# Tuning a helical minibinder against MraZ

The target was MraZ, a transcriptional regulator from *Faecalibacterium*, possibly represented here by a single domain.

Target sequence: MFFGRYDYTIDAKGRLNFPAKFRDAMGESFVVLEWVDNCLFALPMEEVERLADKLESDELMDSWAISGDLFSTACEVAPDKQGRILLPAELRAYAGLEKDVTVIGNRNHAEIWATEVWNARRAAVTNDQRAERLRKLHL

The site was largely helical, with nonpolar side chains such as M45, V48, W64 and F71 alongside the acidic E49, D53, E56, E76 and E90. An 88-residue minibinder met it with two helices.

Starting binder: MTLEEVEALHEAVVSRVERFDFFIRLHSGRLRRVMAAIRNGGGRNLPKNLRRAEYIRNDILWGKAEHREEKARLVEVRRMLRAARRRN

The predicted pose of the binder on its target:
């Protein structure tokens, strides 16, 4: 499982440290793909396959077009000896990754955010809105 | 185009070739599993798995076409890169 927040910097070539605590669950290589709200998902291969299956089984979605869009920019990455992954320029541009990067764990995947974007999104969500969202889960 | 601009173009095209190669591998693995499920017995999941197989096959065909085009673009860009390097 993945959880926690880790703040890193990305270099001009697109190399980004990836949390050592996530490497065992990710395996030797894993997948980075574009997600909503201009963030990237980092997923183990089995979770990528589950996501693709789910998108194609959802009758409310155009699975052909959505699958093509979502996976056409997905890339396979592996951390180097220093624990860094290389993100292609297209993924960096999508997520606005220029300097400060925040990596968070979210149970079965990790998320990669420009730190500025992550902080702005958290600031925009009030304590009341967070409480309302949690109450909908009937916990 | 400057040498720097051609180098950036080359990196982008290489990245797209690798991404479509991965795309094809991903969906080929998924197709194998869906076909295995079809062979092992249909039950109430057979119509769903037949539709999944059709969609996955279409993704593979599309990905192969895109991969071919990017590989052709890569040949072209590598020629541009060699020419730009000779000028510098």
């Amino acid at each position: 499982m993945f959880f926690g927040r880790y703040d890193y910097t990305i270099d001009a070539k697109g190399r980004l440290n990836f949390p050592a605590k996530f490497r065992d669950a990710m395996g030797e290589s894993f997948v980075v793909l574009e997600w909503v709200d201009n963030c990237l998902f980092a997923l183990p291969m089995e979770e990528v396959e589950r996501l693709a299956d789910k998108l194609e089984s959802d009758e409310l979605m155009d699975s052909w077009a959505i699958s093509g869009d979502l996976f056409s920019t997905a890339c396979e990455v592996a951390p180097d000896k220093q624990g860094r992954i290389l993100l292609p320029a297209e993924l960096r541009a999508y997520a606005g990754l220029e300097k400060d990067v925040t990596v968070i764990g979210n149970r079965n995947h990790a998320e990669i955010w420009a730190t500025e974007v992550w902080n702005a999104r958290r600031a925009a969500v009030t304590n009341d809105q967070r409480a309302e969202r949690l109450r909908k889960l009937h916990l | 185009m400057t040498l720097e601009e051609v180098e950036a173009l080359h990196e982008a095209v290489v990245s797209r070739v690798e991404r479509f190669d991965f795309f094809i591998r991903l969906h080929s693995g998924r197709l194998r599993r869906v076909m295995a499920a079809i062979r092992n017995g249909g039950g109430r999941n057979l119509p769903k798995n037949l539709r999944r197989a059709e969609y996955i096959r279409n993704d593979i065909l599309w990905g192969k076409a895109e991969h071919r085009e990017e590989k052709a673009r890569l040949v072209e860009v590598r020629r541009m890169l060699r020419a730009a390097r000779r000028r510098n």

All structures and outcomes here were model predictions, so experiments might show different binding effects. Each candidate was made from, and compared with, the best binder so far, called the working design.

## 1. Candidate A37K

Binder A37, in helix 1, had no lasting contact with the target. Compared with the working design, the binder carrying A37K showed essentially no change in predicted affinity. Lysine found no partner either, and alanine stayed.

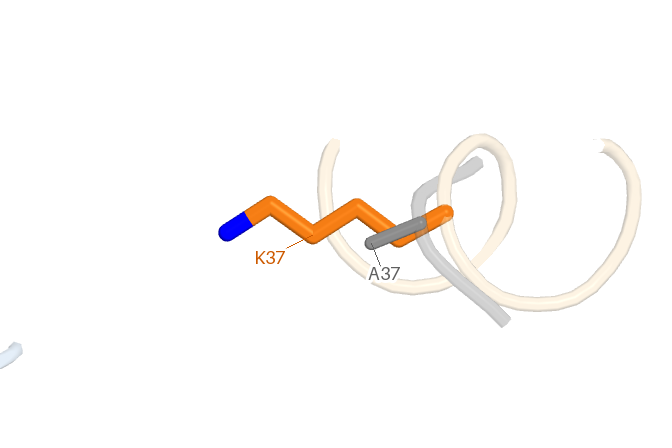
A37K, with no target residue near enough to draw; close-ups show the old side chain gray, the new one orange and target residues blue. Each close-up shows one of several predicted models, with close polar atoms joined by dashes; the description keeps to bonds found in a majority of the models.

## 2. Candidate R52V

Binder R52, in helix 2, grazed target D53 and E56. Swapped into the working design, R52V did not appreciably alter modelled binding and was dropped. Valine still brushed E56, while binder R33 gained a salt bridge to D53 and binder D59 lost contact with target W64. These changes may have offset each other.

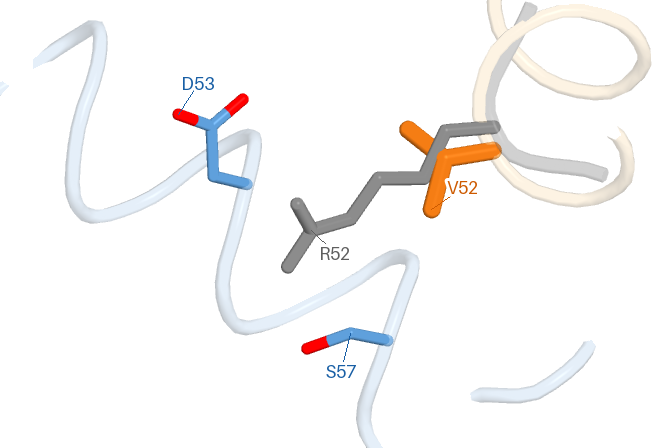
R52V beside target D53 and S57.

## 3. Candidate H27D

Binder H27, in helix 1, lightly touched target S67 and F71. With H27D, predicted binding went downward, so histidine stayed. The variant could not be placed reliably, leaving no contacts to interpret, though a charge beside the F71 ring would plausibly be costly.

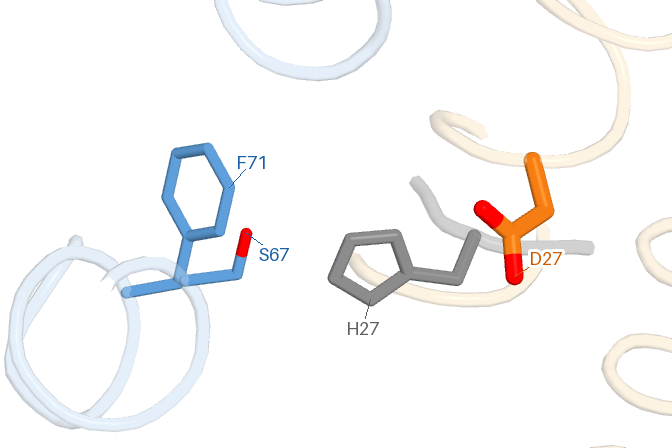
H27D with target S67 and F71.

## 4. Candidate L26F

Binder L26, in helix 1, rested against target V48 and F71. Predicted affinity for L26F was improved, and the mutation entered the working design. The ring lay against target M45, V48, E49 and A52, suggesting that it filled this mostly nonpolar patch more fully than leucine.

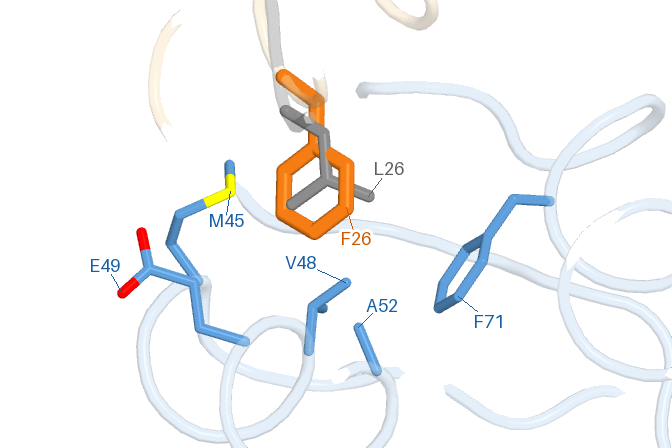
L26F among target M45, V48, E49, A52 and F71.

## 5. Candidate R16Y

Binder R16, in helix 1, formed a salt bridge with target E90. Relative to the working design, R16Y reduced computed binding and was set aside. No dependable bound arrangement emerged, but losing the charge that paired with E90 was a likely cause.

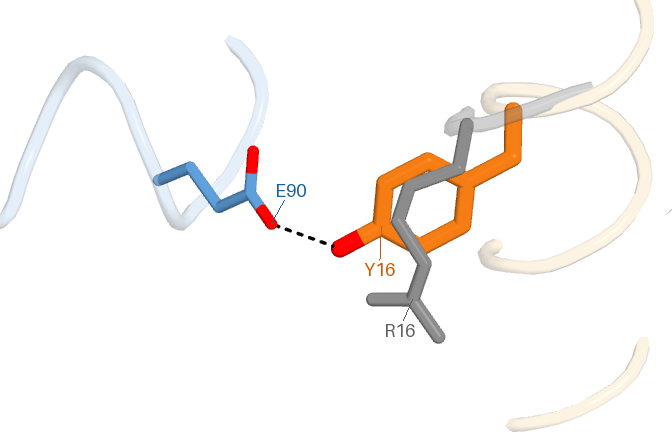
R16Y near target E90.

## 6. Candidate Y55F

Binder Y55, in helix 2, leaned on target W64. Under Y55F, predicted binding improved, and the mutation was kept. Phenylalanine retained W64 and also met target E56. Since only a hydroxyl was removed, that polar group may have hindered a close fit.

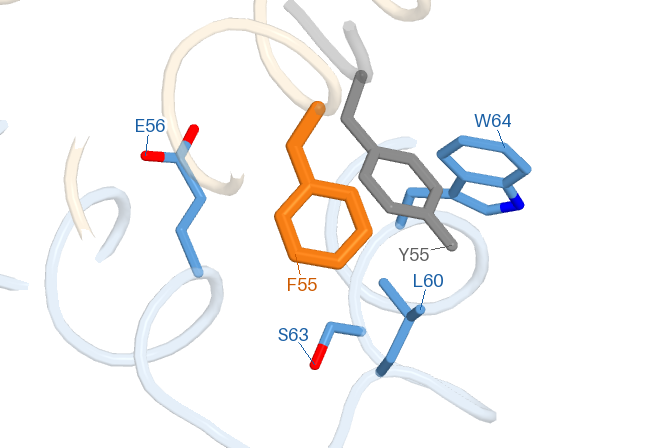
Y55F with target E56, L60, S63 and W64.

## 7. Candidate R33K

Binder R33, in helix 1, made a salt bridge to target E49. The binder carrying R33K showed about the same predicted affinity as the working design. Lysine preserved the bridge, suggesting that either positive side chain could serve. Arginine remained.

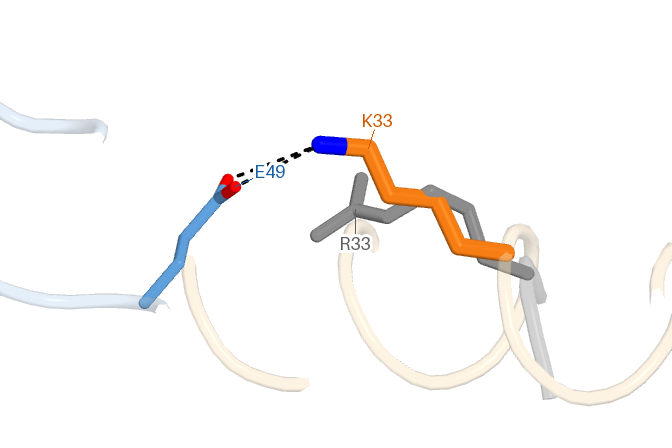
R33K beside target E49.

## 8. Candidate H27Y

Binder H27 now only skimmed target F71. Introducing H27Y boosted modelled binding, and it was carried forward. Tyrosine settled against F71 and hydrogen-bonded to target S67. Elsewhere, binder R30 gained a salt bridge to target E49, and binder D59 lost its close like-charge encounter with target E56. A larger, neutral ring probably suited this spot better than histidine or aspartate, although those indirect changes may have contributed.

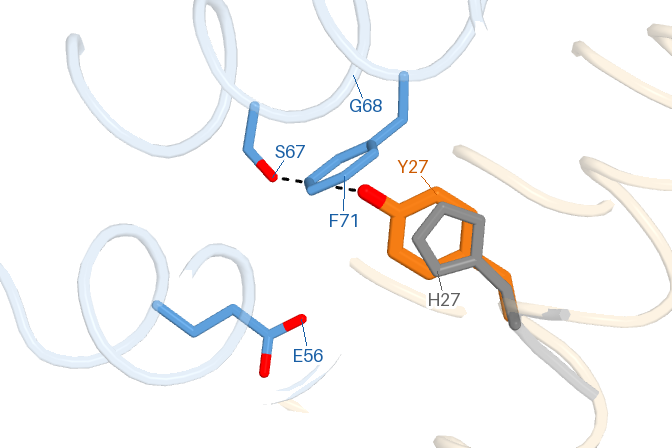
H27Y with target E56, S67, G68 and F71.

## 9. Candidate A12R

Binder A12, in helix 1, made no consistent target contact. A12R moved predicted binding in no clear direction and was not adopted. Arginine just reached target A89 and E90, and binder E11 gained a salt bridge to target R92. Such peripheral contacts apparently added little.

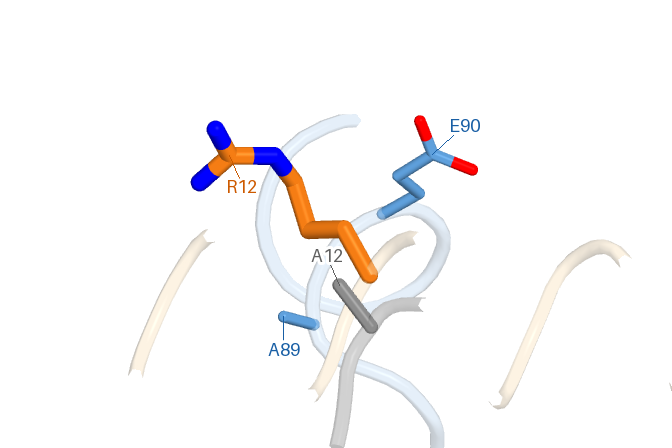
A12R near target A89 and E90.

## 10. Candidate R33D

R33D reversed the charge of the binder residue paired with target E49. Predicted affinity was severely compromised, and arginine stayed. The variant's placement was uncertain, but replacing attraction with repulsion would explain why aspartate fared poorly where lysine was tolerated.

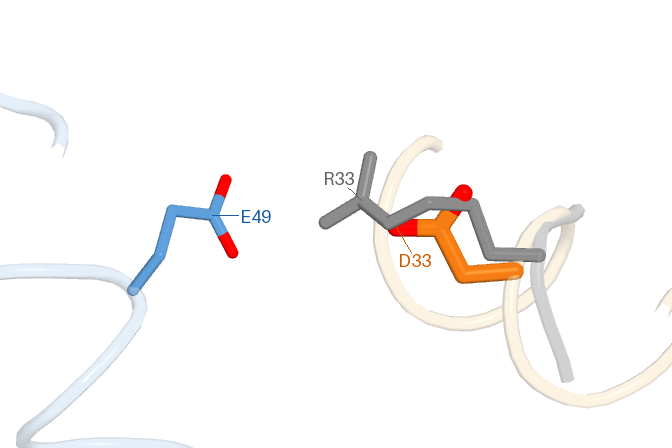
R33D laid onto the earlier design's pose, beside target E49.

## 11. Candidate R16N

Binder R16 lay along target E90 as well as forming a salt bridge with it. R16N greatly reduced computed binding relative to the working design and was discarded. Asparagine held no stable target contact, presumably because it lacked both the reach and the charge of arginine.

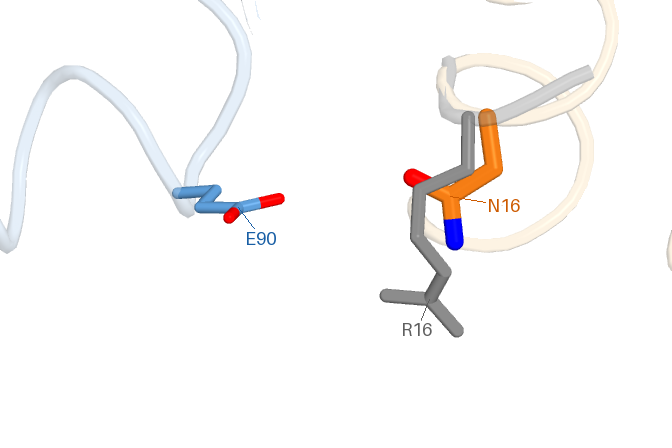
R16N with target E90.

## 12. Candidate F26K

Binder F26 nestled among target V48, E49, A52 and F71. Under F26K, predicted binding was heavily impaired, so phenylalanine remained. There was no trustworthy bound structure to inspect. Losing the ring and burying a charge probably cost more than nearby E49 could repay.

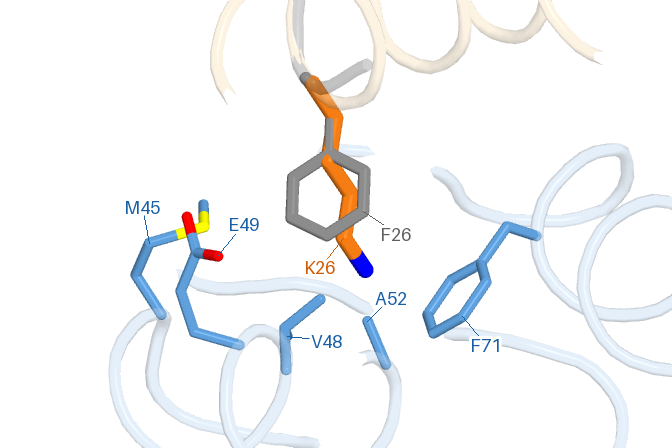
F26K laid onto the earlier design's pose, with target M45, V48, E49, A52 and F71.

## 13. Candidate D59S

Binder D59, in helix 2, made only glancing contact with target G68. The binder carrying D59S showed no real change in expected affinity, and aspartate stayed. Serine met target W64, as did binder W62, while binder R52 reached target M61 and binder F23 lost target S72. Removing the charge this way apparently brought no net benefit.

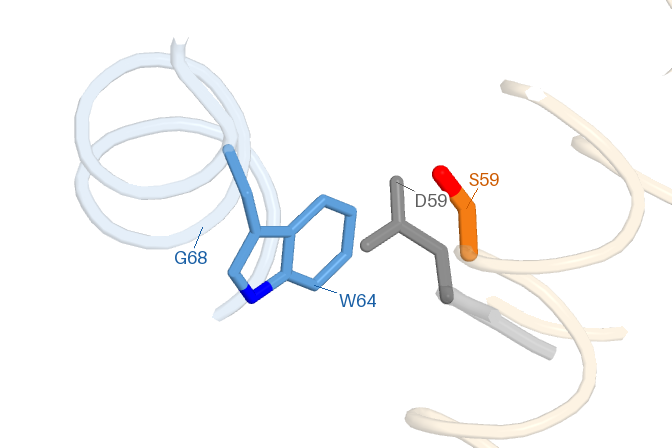
D59S beside target W64 and G68.

## 14. Candidate R16Y

R16Y was tried again, now alongside Y55F and H27Y, with binder R16 still resting on and charge-paired with target E90. The mutation sharply impaired modelled binding and was rejected. Tyrosine only grazed E90. Together with the asparagine result, this suggested that neither bulk nor polarity could replace the salt bridge.

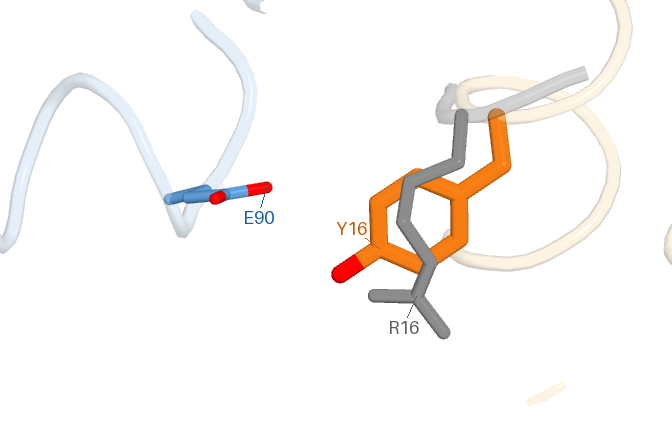
R16Y beside target E90.

## 15. Candidate R19F

Binder R19, in helix 1, lay across target A74 and C75 and formed a salt bridge with E90. With R19F, predicted binding went steeply downward, and arginine was retained. The ring contacted target F71 and A74, but the bridge vanished and the binder shifted. Binder R16 lost its packing against E90, and binder F23 and W62 lost theirs against target S72. R19 therefore seemed to help position the whole interface.

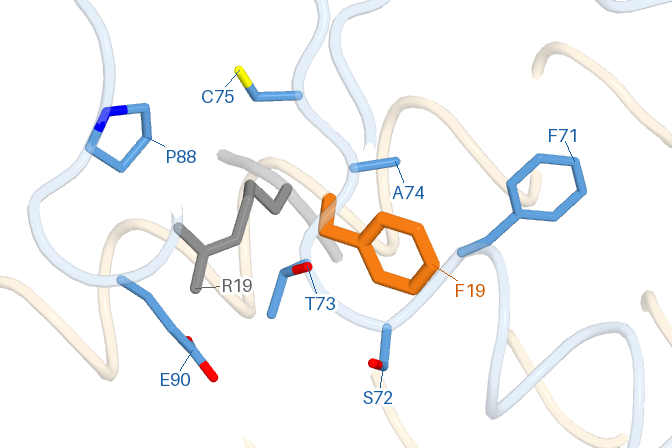
R19F among target F71, S72, T73, A74, C75, P88 and E90.

## 16. Candidate D59L

Binder D59 still only brushed target G68. Predicted affinity for D59L was improved, and it joined the working design. Leucine fitted against target W64 and S67. Binder F20 and W62 gained contacts with target S72 and G68, respectively, and binder R52 formed a salt bridge with target D53. Because serine had removed the charge without benefit, the added nonpolar surface was the likelier explanation.

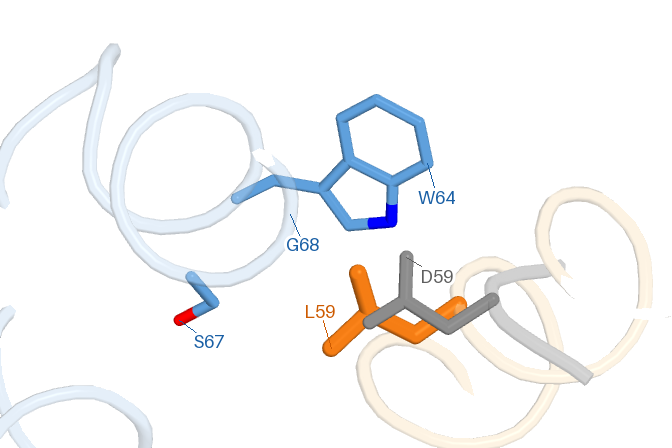
D59L with target W64, S67 and G68.

## The resulting design

The best design combined L26F, Y55F, H27Y and D59L. It was predicted to bind far better than the starting binder, and its interface was modelled with confidence.

Final binder: MTLEEVEALHEAVVSRVERFDFFIRFYSGRLRRVMAAIRNGGGRNLPKNLRRAEFIRNLILWGKAEHREEKARLVEVRRMLRAARRRN

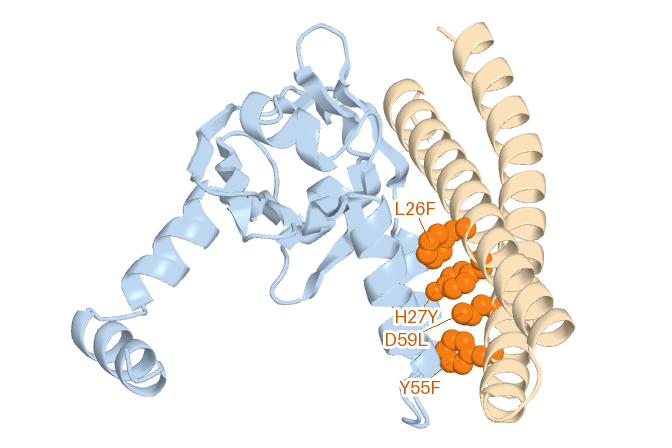
The final complex, with the target pale blue, the binder pale orange and side chains that differ from the start as orange spheres.

## What MraZ wants from a binder

The predictions favored nonpolar packing flanked by positive charges. On binder helix 1, that meant phenylalanine at 26 for the patch around target V48 and tyrosine at 27 against target F71. The tyrosine's hydrogen bond to target S67 was absent from the final model, making its ring contact the more consistent feature. On helix 2, phenylalanine at 55 and leucine at 59 suited the surface around target W64. Binder F20, F22, F23 and W62 also lined the interface but were never mutated.

For the target's acids, the predictions favored arginine at binder positions 16 and 19, both facing E90, and arginine or lysine at 33, facing E49. Binder R25 and R30 supplied further, untested salt bridges, while the mutations tried at 12, 37 and 52 made little difference.

The changes to avoid, by these predictions, were neutral replacements for binder R16 or R19, an acid at 33, and charged side chains at the packing positions 26 and 27.